# Nanobody review: the helical face of a Nocardia nitroreductase

## The covered surface and the starting binder

The surface covered by this binder is a mostly greasy groove with basic edges. It is formed by two helices of the target, the loops beside them and a short stretch of strand. The target is the deazaflavin-dependent nitroreductase from *Nocardia asteroides*, and the binder is a nanobody. No laboratory test stands behind any structure or binding effect described here; all of them come from a structure prediction model.

Target sequence: MSANQSKNSHGGFSRWMQHRMNARMNRKIRGGNGTFMGMDVLILNTVGRRSGAPRQTPISWFPGDDGTYLLVASGGKNGHPDWHLNLMGHPEQATIELPGEAPRPVTPRVLTGAERATAWESITSAQPRYGKYQAKSEHEYAVVSLSAR

Starting nanobody, the first reference: QVQLQESGGGLVQAGGSLRLSCAASGRTSSIFIMGWFRKAPGKEREFVAAILWAFDEIYYADSVKGRFAFSRDNAKNTVYLQMNSLKPEDTAVYYCVAITFLPSFTIREEDFDYWGQGTQVTVSS

Structure prediction before any mutation:
């Protein structure tokens, strides 16, 4: 037996808590309430990049200049949360649910260079805690723009 | 910012009970998850119990389910851990913990922003 079992127990706790929290948040959003603790939230629907199984992830978003939705890929121990990996693995199957609305398809795009820098400055001005948590992370958070199709 | 203050630890015989308390102060409206971890000598920290504050949903580690009961008093911003049928294996420092920010709603160990000082629980055989 190795130390990996105790880390798996902690990972199991995080997954278990995340699953329960996501279910509660998704009910709230589907009921028409899209604000949580001062943040706008939506449901991101993806399919698992390996399994193809549906995934429903509540996530905070920020407005883009062209009516797009900006997401920050924070969390995930290896620098990428599962929703980001699933989104990029099957982008053609991505939809979002705004509060109380039916799913609508979106096209994701990872921002790079100056475009990312501008978006990051806007996001961290609106929510400074993203800067604090980025400083603790070993990986730069991706900023993903979602455009409705 | 949030501050957490534990109390209620002590020495108890196996089979006995203790009740831990954790009072939260400061910007308590920002608390999203509140709960308990424990650290025994020679072991890694271990999740015990937690509540999703806004939803009043309580979760227990398998090792304590059925023996420990988590509760809260909203008026006092306080959570409690009633520990029954205590075993020597429950001997640990118990830490009150809180999460105040989860922008992507993904829970990581480092997302527990606030930790109390810890309270010692010792269960003698």
């Amino acid at each position: 037996m190795s130390a990996n079992q105790s880390k798996n127990s902690h990972g199991g706790f995080s997954r278990w808590m995340q699953h329960r929290m996501n279910a509660r948040m998704n009910r709230k959003i589907r009921g028409g309430n899209g604000t949580f603790m001062g943040m706008d939230v939506l449901i991101l629907n993806t399919v698992g990049r390996r399994s193809g199984a549906p995934r429903q992830t509540p996530i905070s978003w920020f407005p883009g200049d062209d009516g797009t939705y900006l997401l920050v890929a924070s969390g995930g121990k290896n620098g990428h949360p599962d929703w980001h990996l699933n989104l990029m693995g099957h982008p053609e199957q991505a939809t979002i649910e705004l509060p109380g609305e039916a799913p609508r398809p979106v096209t994701p795009r990872v921002l790079t260079g100056a475009e990312r820098a501008t978006a990051w400055e806007s996001i961290t001005s609106a929510q400074p805690r993203y800067g604090k948590y980025q400083a603790k992370s070993e990986h730069e958070y991706a900023v993903v723009s979602l455009s409705a199709r | 910012q949030v501050q957490l203050q534990e109390s209620g630890g002590g020495l108890v015989q196996a089979g006995g009970s203790l009740r831990l308390s954790c009072a939260a102060s400061g910007r308590t409206s920002s608390i999203f998850i509140m709960g308990w971890f424990r650290k025994a000598p020679g072991k890694e920290r271990e999740f015990v119990a937690a509540i999703l504050w806004a939803f009043d949903e309580i979760y227990y580690a398998d090792s304590v389910k059925g023996r420990f009961a988590f509760s809260r008093d909203n008026a006092k911003n306080t959570v409690y851990l009633q520990m029954n049928s205590l075993k020597p294996e429950d001997t640990a420092v118990y830490y009150c913990v809180a999460i105040t920010f989860l922008p992507s709603f993904t829970i990581r160990e480092e997302d527990f922003d606030y930790w109390g000082q810890g309270t010692q629980v010792t269960v003698s055989s």

Residues are numbered sequentially along each chain. In the starting model, the binder's F32, F55 and F105 sat among the target's M21, M25 and F36, with F105 also reaching V41, P58 and I59. The binder's F47 and F112 packed on the target's F13, and its F101 lay against R129, Y130 and Y133 on the second helix. E57 formed a salt bridge with the target's R24.

## The hydrophobic groove around the target's F36

The first variant carried F32K and F105L. In the reference, F32 packed on the target's M21, F36 and M37, while F105 filled the space between M21, M25, F36, V41, P58 and I59. All told, the F32K/F105L variant was predicted to bind the target much more weakly, and the reference stayed. Neither new side chain could be placed with confidence. Lysine's charge probably suited the hydrophobic surroundings of position 32 poorly, though the pair leaves each mutation's share unknown.

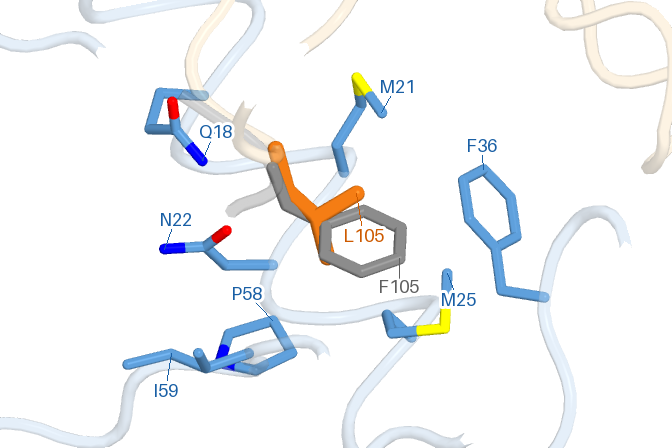
Close-up of F105L, old side chain in gray and new one in orange, with the target's M21, M25, F36, P58 and I59 among the residues in blue. Only one of the repeated predictions is pictured each time, with dashes for its possible hydrogen bonds; a bond that most other predictions lack is treated as absent in the text.

The next variant combined F32N, F55Y and F112P. F32 had the contacts just described, F55 packed on the target's R24, M25 and F36, and F112 packed on F13. The F32N/F55Y/F112P variant was a drop, with far worse predicted binding. The model gave no reliable placement for the three replacements. Polar asparagine was probably a poor substitute for phenylalanine among hydrophobic residues, but the three effects cannot be separated.

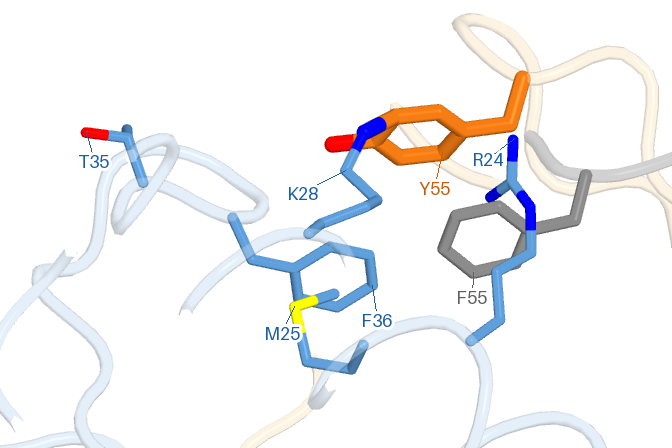
Close-up of F55Y, with the target's R24, M25, K28 and F36 among the residues drawn.

A54D, F55M and R108Y were then tried together on the unchanged reference. A54 packed on the target's F36, F55 on R24, M25 and F36, and R108 on G75. The binder was changed at three contact points, and what followed for predicted binding was severe impairment. The mutation was not kept at any of them, and the new contacts were too uncertain to read. Aspartate at 54 would have put a charge beside the target's aromatic F36, a plausible but unproven cause.

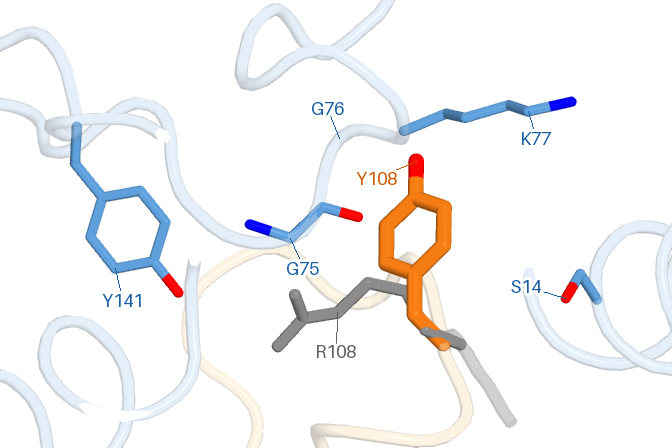
Close-up of R108Y, with the target's S14, G75, G76 and K77 among the residues drawn.

## The CDR3 loop between the first helix and the strands

I107P was a single mutation in CDR3. I107 packed on the target's M17 and M21, and its backbone hydrogen-bonded to S14 and Q18. As for I107P on this binder, it was predicted to bind the target more tightly, and it became the new reference. P107 kept only the packing on M17, while F32 gained M39 and lost M21. The listed contacts do not explain the gain, since position 107 itself lost more than it won.

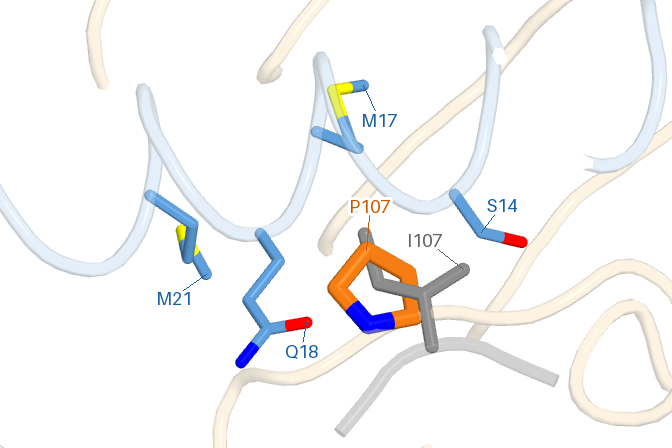
Close-up of I107P, with the target's S14, M17, Q18 and M21 drawn.

S104D was tested next on the P107 reference. S104 made only marginal contact with the target's P58, I59 and W83. With S104D, the predicted association of the binder with the target seemed to improve, and the mutation was carried forward. D104 packed on I59, and the binder's R108 regained contact with G75. These changes were too small to account for the result on their own.

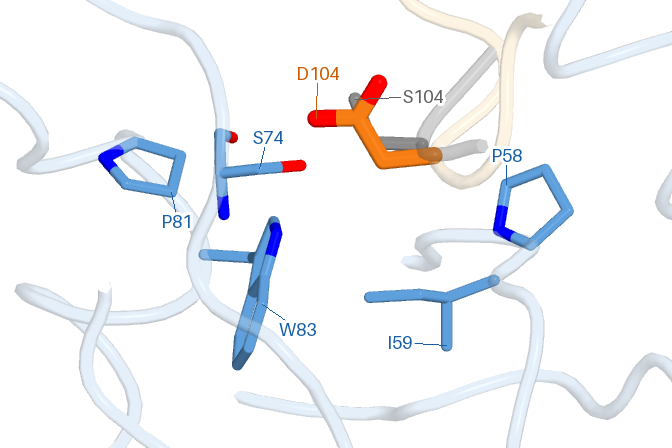
Close-up of S104D, with the target's P58, I59, S74, P81 and W83 drawn.

F32K, D56N and F105G followed as a set. F32 now packed on the target's F36, M37 and M39, F105 still filled its broad hydrophobic site, and D56 had no lasting contact with the target. A note on this one: with all three mutations in place, the binder was predicted to bind far worse, and the reference was retained. The model was unsure where the new residues lay. Glycine has no side chain to fill the space left by F105, which may have contributed alongside the charge at 32.

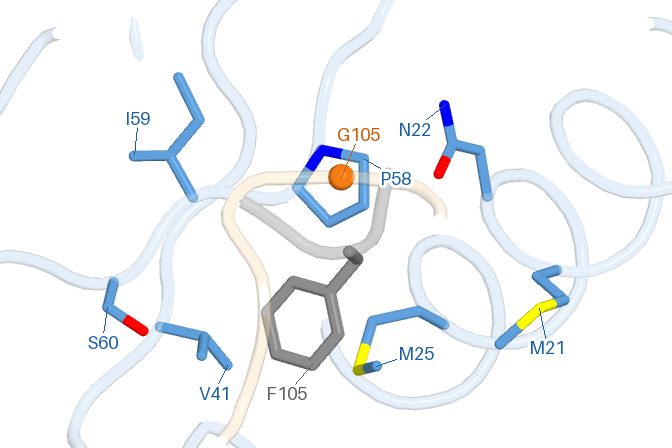
Close-up of F105G, with the target's M21, M25, V41, P58, I59 and S60 among the residues drawn.

F101V was tried alone. F101 packed on the target's Q127, R129, Y130 and Y133. All told, the F101V variant was predicted to bind the target much more weakly, so F101 stayed. V101 packed on M37 instead, and its backbone hydrogen-bonded to Y133. In this background, the smaller valine probably could not replace the surface that the aromatic ring had covered.

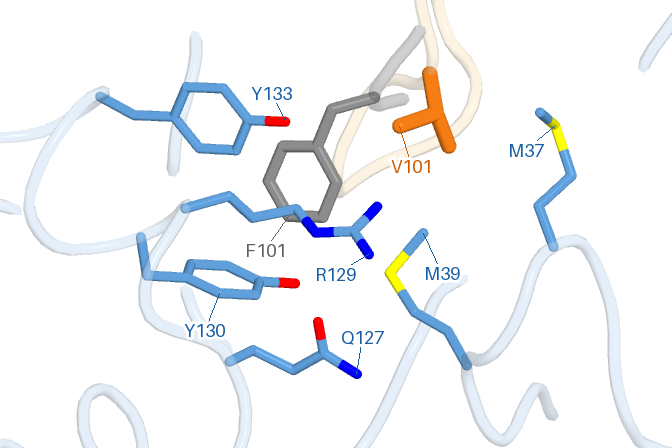
Close-up of F101V, with the target's M37, M39, Q127, R129, Y130 and Y133 drawn.

## CDR2 and CDR3 across the first helix

The next variant joined E57L, F101M and P107I. E57 formed salt bridges with the target's R20 and R24, F101 lay on the second helix, and P107 packed on F13, M17 and Q18, with a backbone hydrogen bond to Q18. The E57L/F101M/P107I variant was a keeper, with better predicted binding, and became the reference. L57 packed on M17, R20, M21 and R24, M101 moved to F36 and M37, and I107 kept its contacts while adding M21. Leucine may have gained from the hydrophobic parts of the helix, but no variant isolated it from the other two mutations.

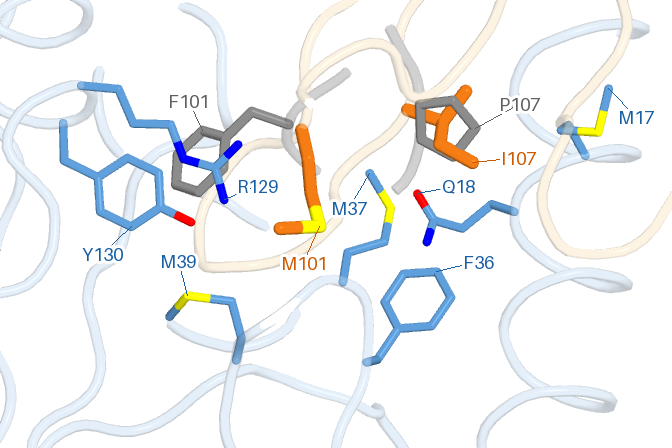
Close-up of P107I and F101M, with the target's M17, Q18, F36, M37, M39, R129 and Y130 drawn.

R108M and E109R changed two neighbors in CDR3. R108 only grazed the target's F13, S14, G76 and K77, while E109 packed on H10 and F13 and made a backbone hydrogen bond to S14. The binder was changed by R108M and E109R, and what followed for predicted binding was impairment; the reference stood. M108 packed on G76, and R109 kept F13 and the bond to S14 but lost H10. A new positive charge on an already basic surface may have been unfavorable, though R108M could also have contributed.

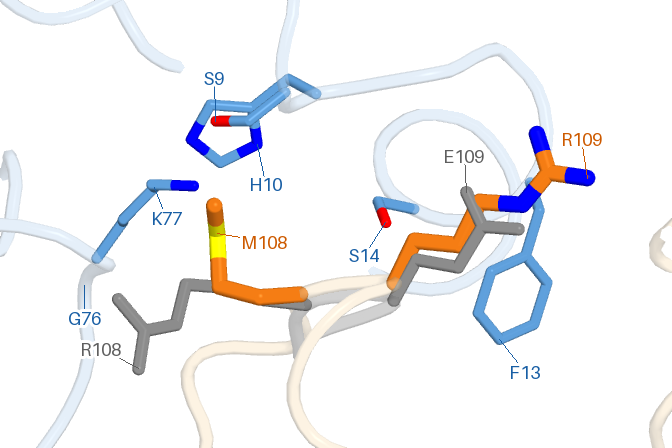
Close-up of R108M and E109R, with the target's S9, H10, F13, S14, G76 and K77 drawn.

P103F and R108G came next. P103 packed on the target's V72, S74 and Y130 and made backbone hydrogen bonds to S60, while R108 remained at the margin. As for P103F and R108G on this binder, they were predicted to bind the target far more loosely, and neither was kept. The binder shifted in its pose: F103 packed on M39, R129, Y130 and Y133, and G108 hardly met H10. The bulkier phenylalanine may have displaced the loop, but the pair does not prove it.

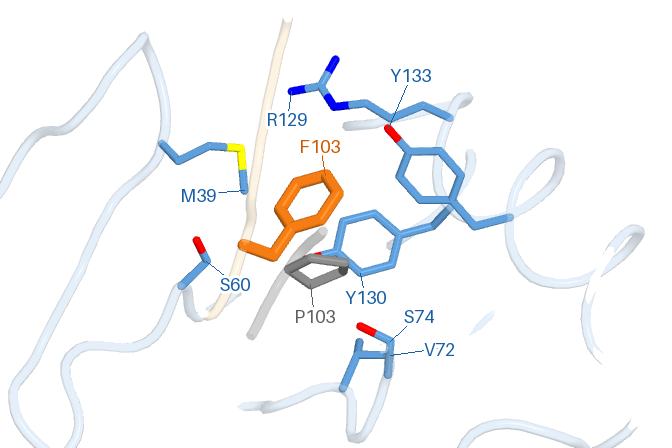
Close-up of P103F, with the target's M39, S60, V72, S74, R129, Y130 and Y133 drawn.

F55G and I58V were then placed in CDR2. F55 packed on the target's M21, R24, M25 and F36, with a backbone hydrogen bond to R24; the binder's I58 made slight contact with W16. With F55G and I58V, the predicted association with the target seemed to deteriorate sharply, and the reference was unchanged. G55 had no steady contact, V58 made a backbone hydrogen bond to R24, and the pose shifted. Losing the large aromatic side chain at 55 is a likely contributor.

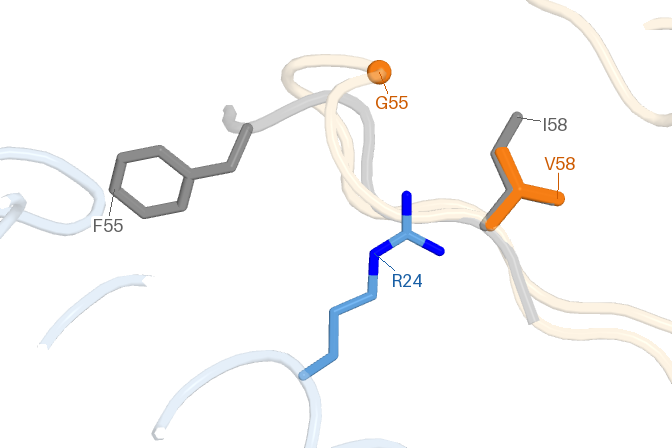
Close-up of F55G and I58V, with the old binder laid onto the new pose and the target's R24 drawn.

L57F, Y59G and L102A were combined next. L57 packed on the target's M17, R20, M21 and R24, Y59 on G12, F13 and W16, and L102 on S74 and Y133. A further note: with these three in place, the binder was predicted to bind far worse, and none was carried forward. F57 kept only R20 and R24, G59 just brushed W16, and A102 had little left of Y133. The smaller residues at 59 and 102 probably gave up useful packing, but the shares are unresolved.

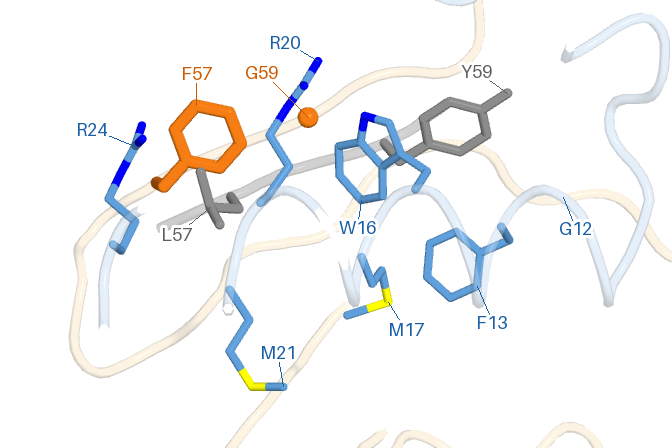
Close-up of L57F and Y59G, with the target's G12, F13, W16, M17, R20, M21 and R24 drawn.

## The CDR3 flanks and the second helix

F112H was a single mutation at a residue that packed on the target's F13. All told, the F112H variant was predicted to bind the target much more weakly, and F112 stayed. H112 had no dependable placement. Histidine is more polar than phenylalanine, which may suit this hydrophobic contact less well.

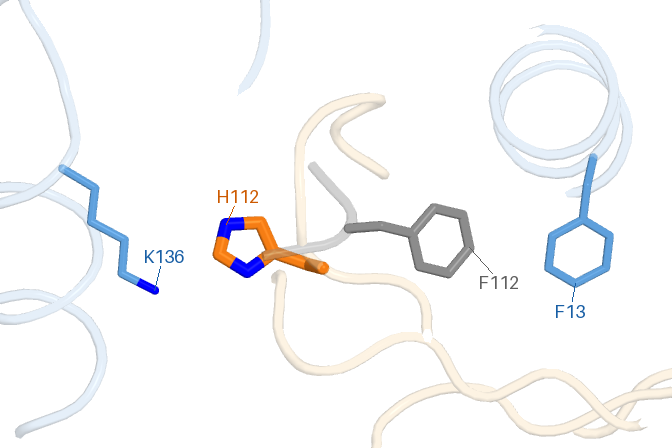
Close-up of F112H, with the target's F13 and K136 drawn.

I58V, D104G and R108E were tested together. I58 and R108 were peripheral, but D104 now packed on the target's I59, S74 and W83, and its side chain hydrogen-bonded to S74, W83 and the backbone of S74 and G75. The I58V/D104G/R108E variant was a drop, with far worse predicted binding. G104 kept only a backbone hydrogen bond to S74, while V58 and E108 stayed peripheral. Loss of the aspartate's polar contacts is a reasonable suspect, though not an isolated one.

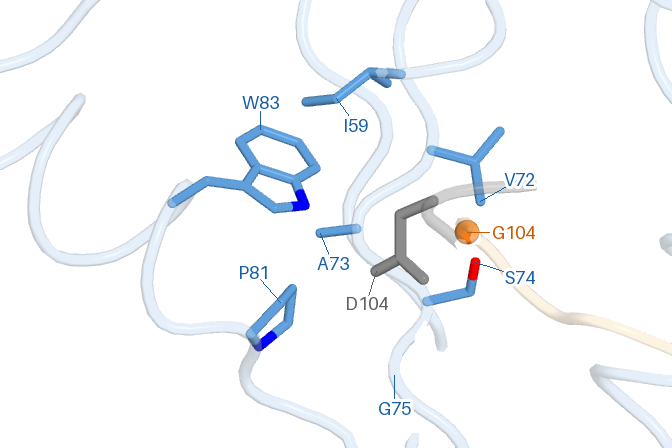
Close-up of D104G, with the target's I59, S74, G75, P81 and W83 among the residues drawn.

M101V and L102R followed. M101 packed on the target's F36 and M37, and L102 on S74 and Y133. The binder was changed by M101V and L102R, and what followed was a predicted enhancement; both were carried forward. V101 packed on M37 and M39 with a backbone hydrogen bond to Y133, R102 packed on Y133, and the binder's S30 hydrogen-bonded to R129. V101 had made that same bond to Y133 when it replaced F101 and fared badly, so the bond alone does not explain the gain.

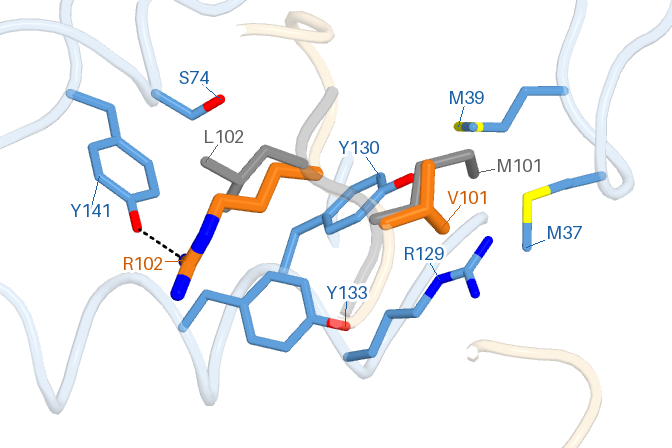
Close-up of M101V and L102R, with the target's M37, M39, S74, R129, Y130 and Y133 among the residues drawn.

S29E, S30L and F32Y altered CDR1. S29 lightly touched the target's M37, S30 hydrogen-bonded to R129, and F32 packed on M21 and F36. As for S29E, S30L and F32Y on this binder, they were predicted to bind just like the reference, which was kept. E29 still touched M37 lightly, L30 packed on R129 without the hydrogen bond, and Y32 held M21 and F36. Tyrosine's aromatic ring probably preserved most of what phenylalanine had offered.

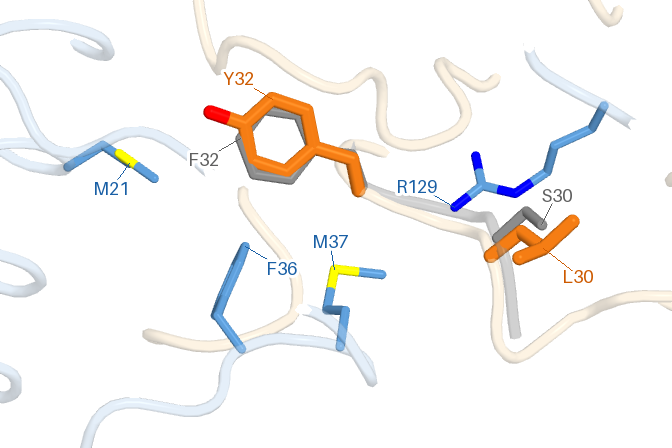
Close-up of F32Y and S30L, with the target's M21, F36, M37 and R129 drawn.

E109V was tried alone. E109 packed on the target's F13, with a backbone hydrogen bond to S14. With E109V, the predicted association seemed to hold at about the same level, and E109 was retained. V109 packed on H10 and kept the bond to S14. That bond comes from the backbone, which may be why the side chain could change at little cost.

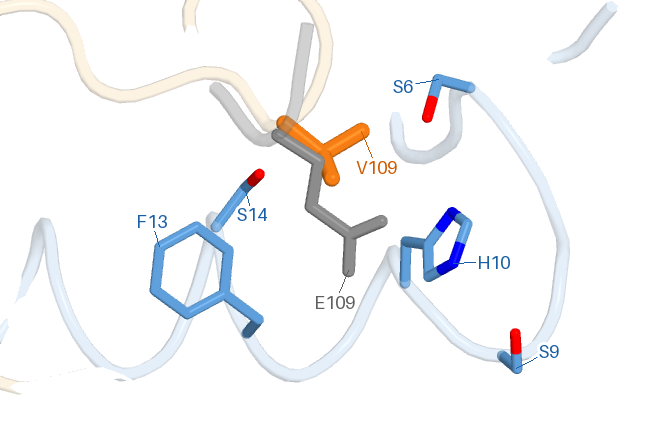
Close-up of E109V, with the target's S9, H10, F13 and S14 among the residues drawn.

The best design overall was therefore the reference set by M101V and L102R. It differed from the start by E57L, F101V, L102R and S104D, and was predicted to bind far more strongly.

Final nanobody: QVQLQESGGGLVQAGGSLRLSCAASGRTSSIFIMGWFRKAPGKEREFVAAILWAFDLIYYADSVKGRFAFSRDNAKNTVYLQMNSLKPEDTAVYYCVAITVRPDFTIREEDFDYWGQGTQVTVSS

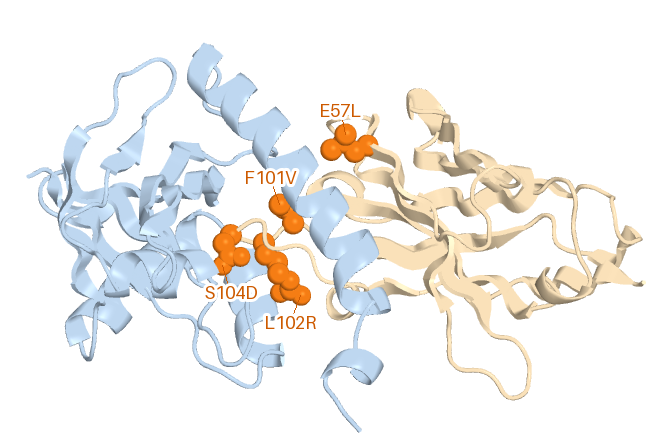
The whole final complex, with the target in pale blue, the binder in pale orange and the side chains that differ from the start as orange spheres.

## What this target wants from a binder

The predictions favor large hydrophobic side chains over the groove around the target's M21, M25 and F36. Phenylalanine served at binder positions 55 and 105, and every replacement tried there accompanied a large loss, though always with other mutations. Position 32 favored an aromatic: tyrosine was tolerated, while variants with lysine or asparagine fared far worse. F112, against the target's F13, had the clearest support, because histidine alone was costly.

Around the target's S74 and W83, the predictions favor a side chain that can hydrogen-bond. Aspartate at 104 helped on its own, and a variant that removed it lost heavily. Compact P103 and aromatic Y59 also look worth keeping, though each was tested only in company.

Other positions depended on context. Leucine at 57 and arginine at 102 arrived in improved combinations, so their own contributions remain open. Valine at 101 was poor in place of phenylalanine but acceptable beside R102. Position 107 accepted proline, then isoleucine within a better trio. Position 109 tolerated valine, whereas arginine there, paired with R108M, was unfavorable.

What the predictions advise against is charge or small polar groups in the hydrophobic groove, and glycine where a side chain fills space. They also give no support for changing R108: each variant that did so was weaker, although none tested it alone.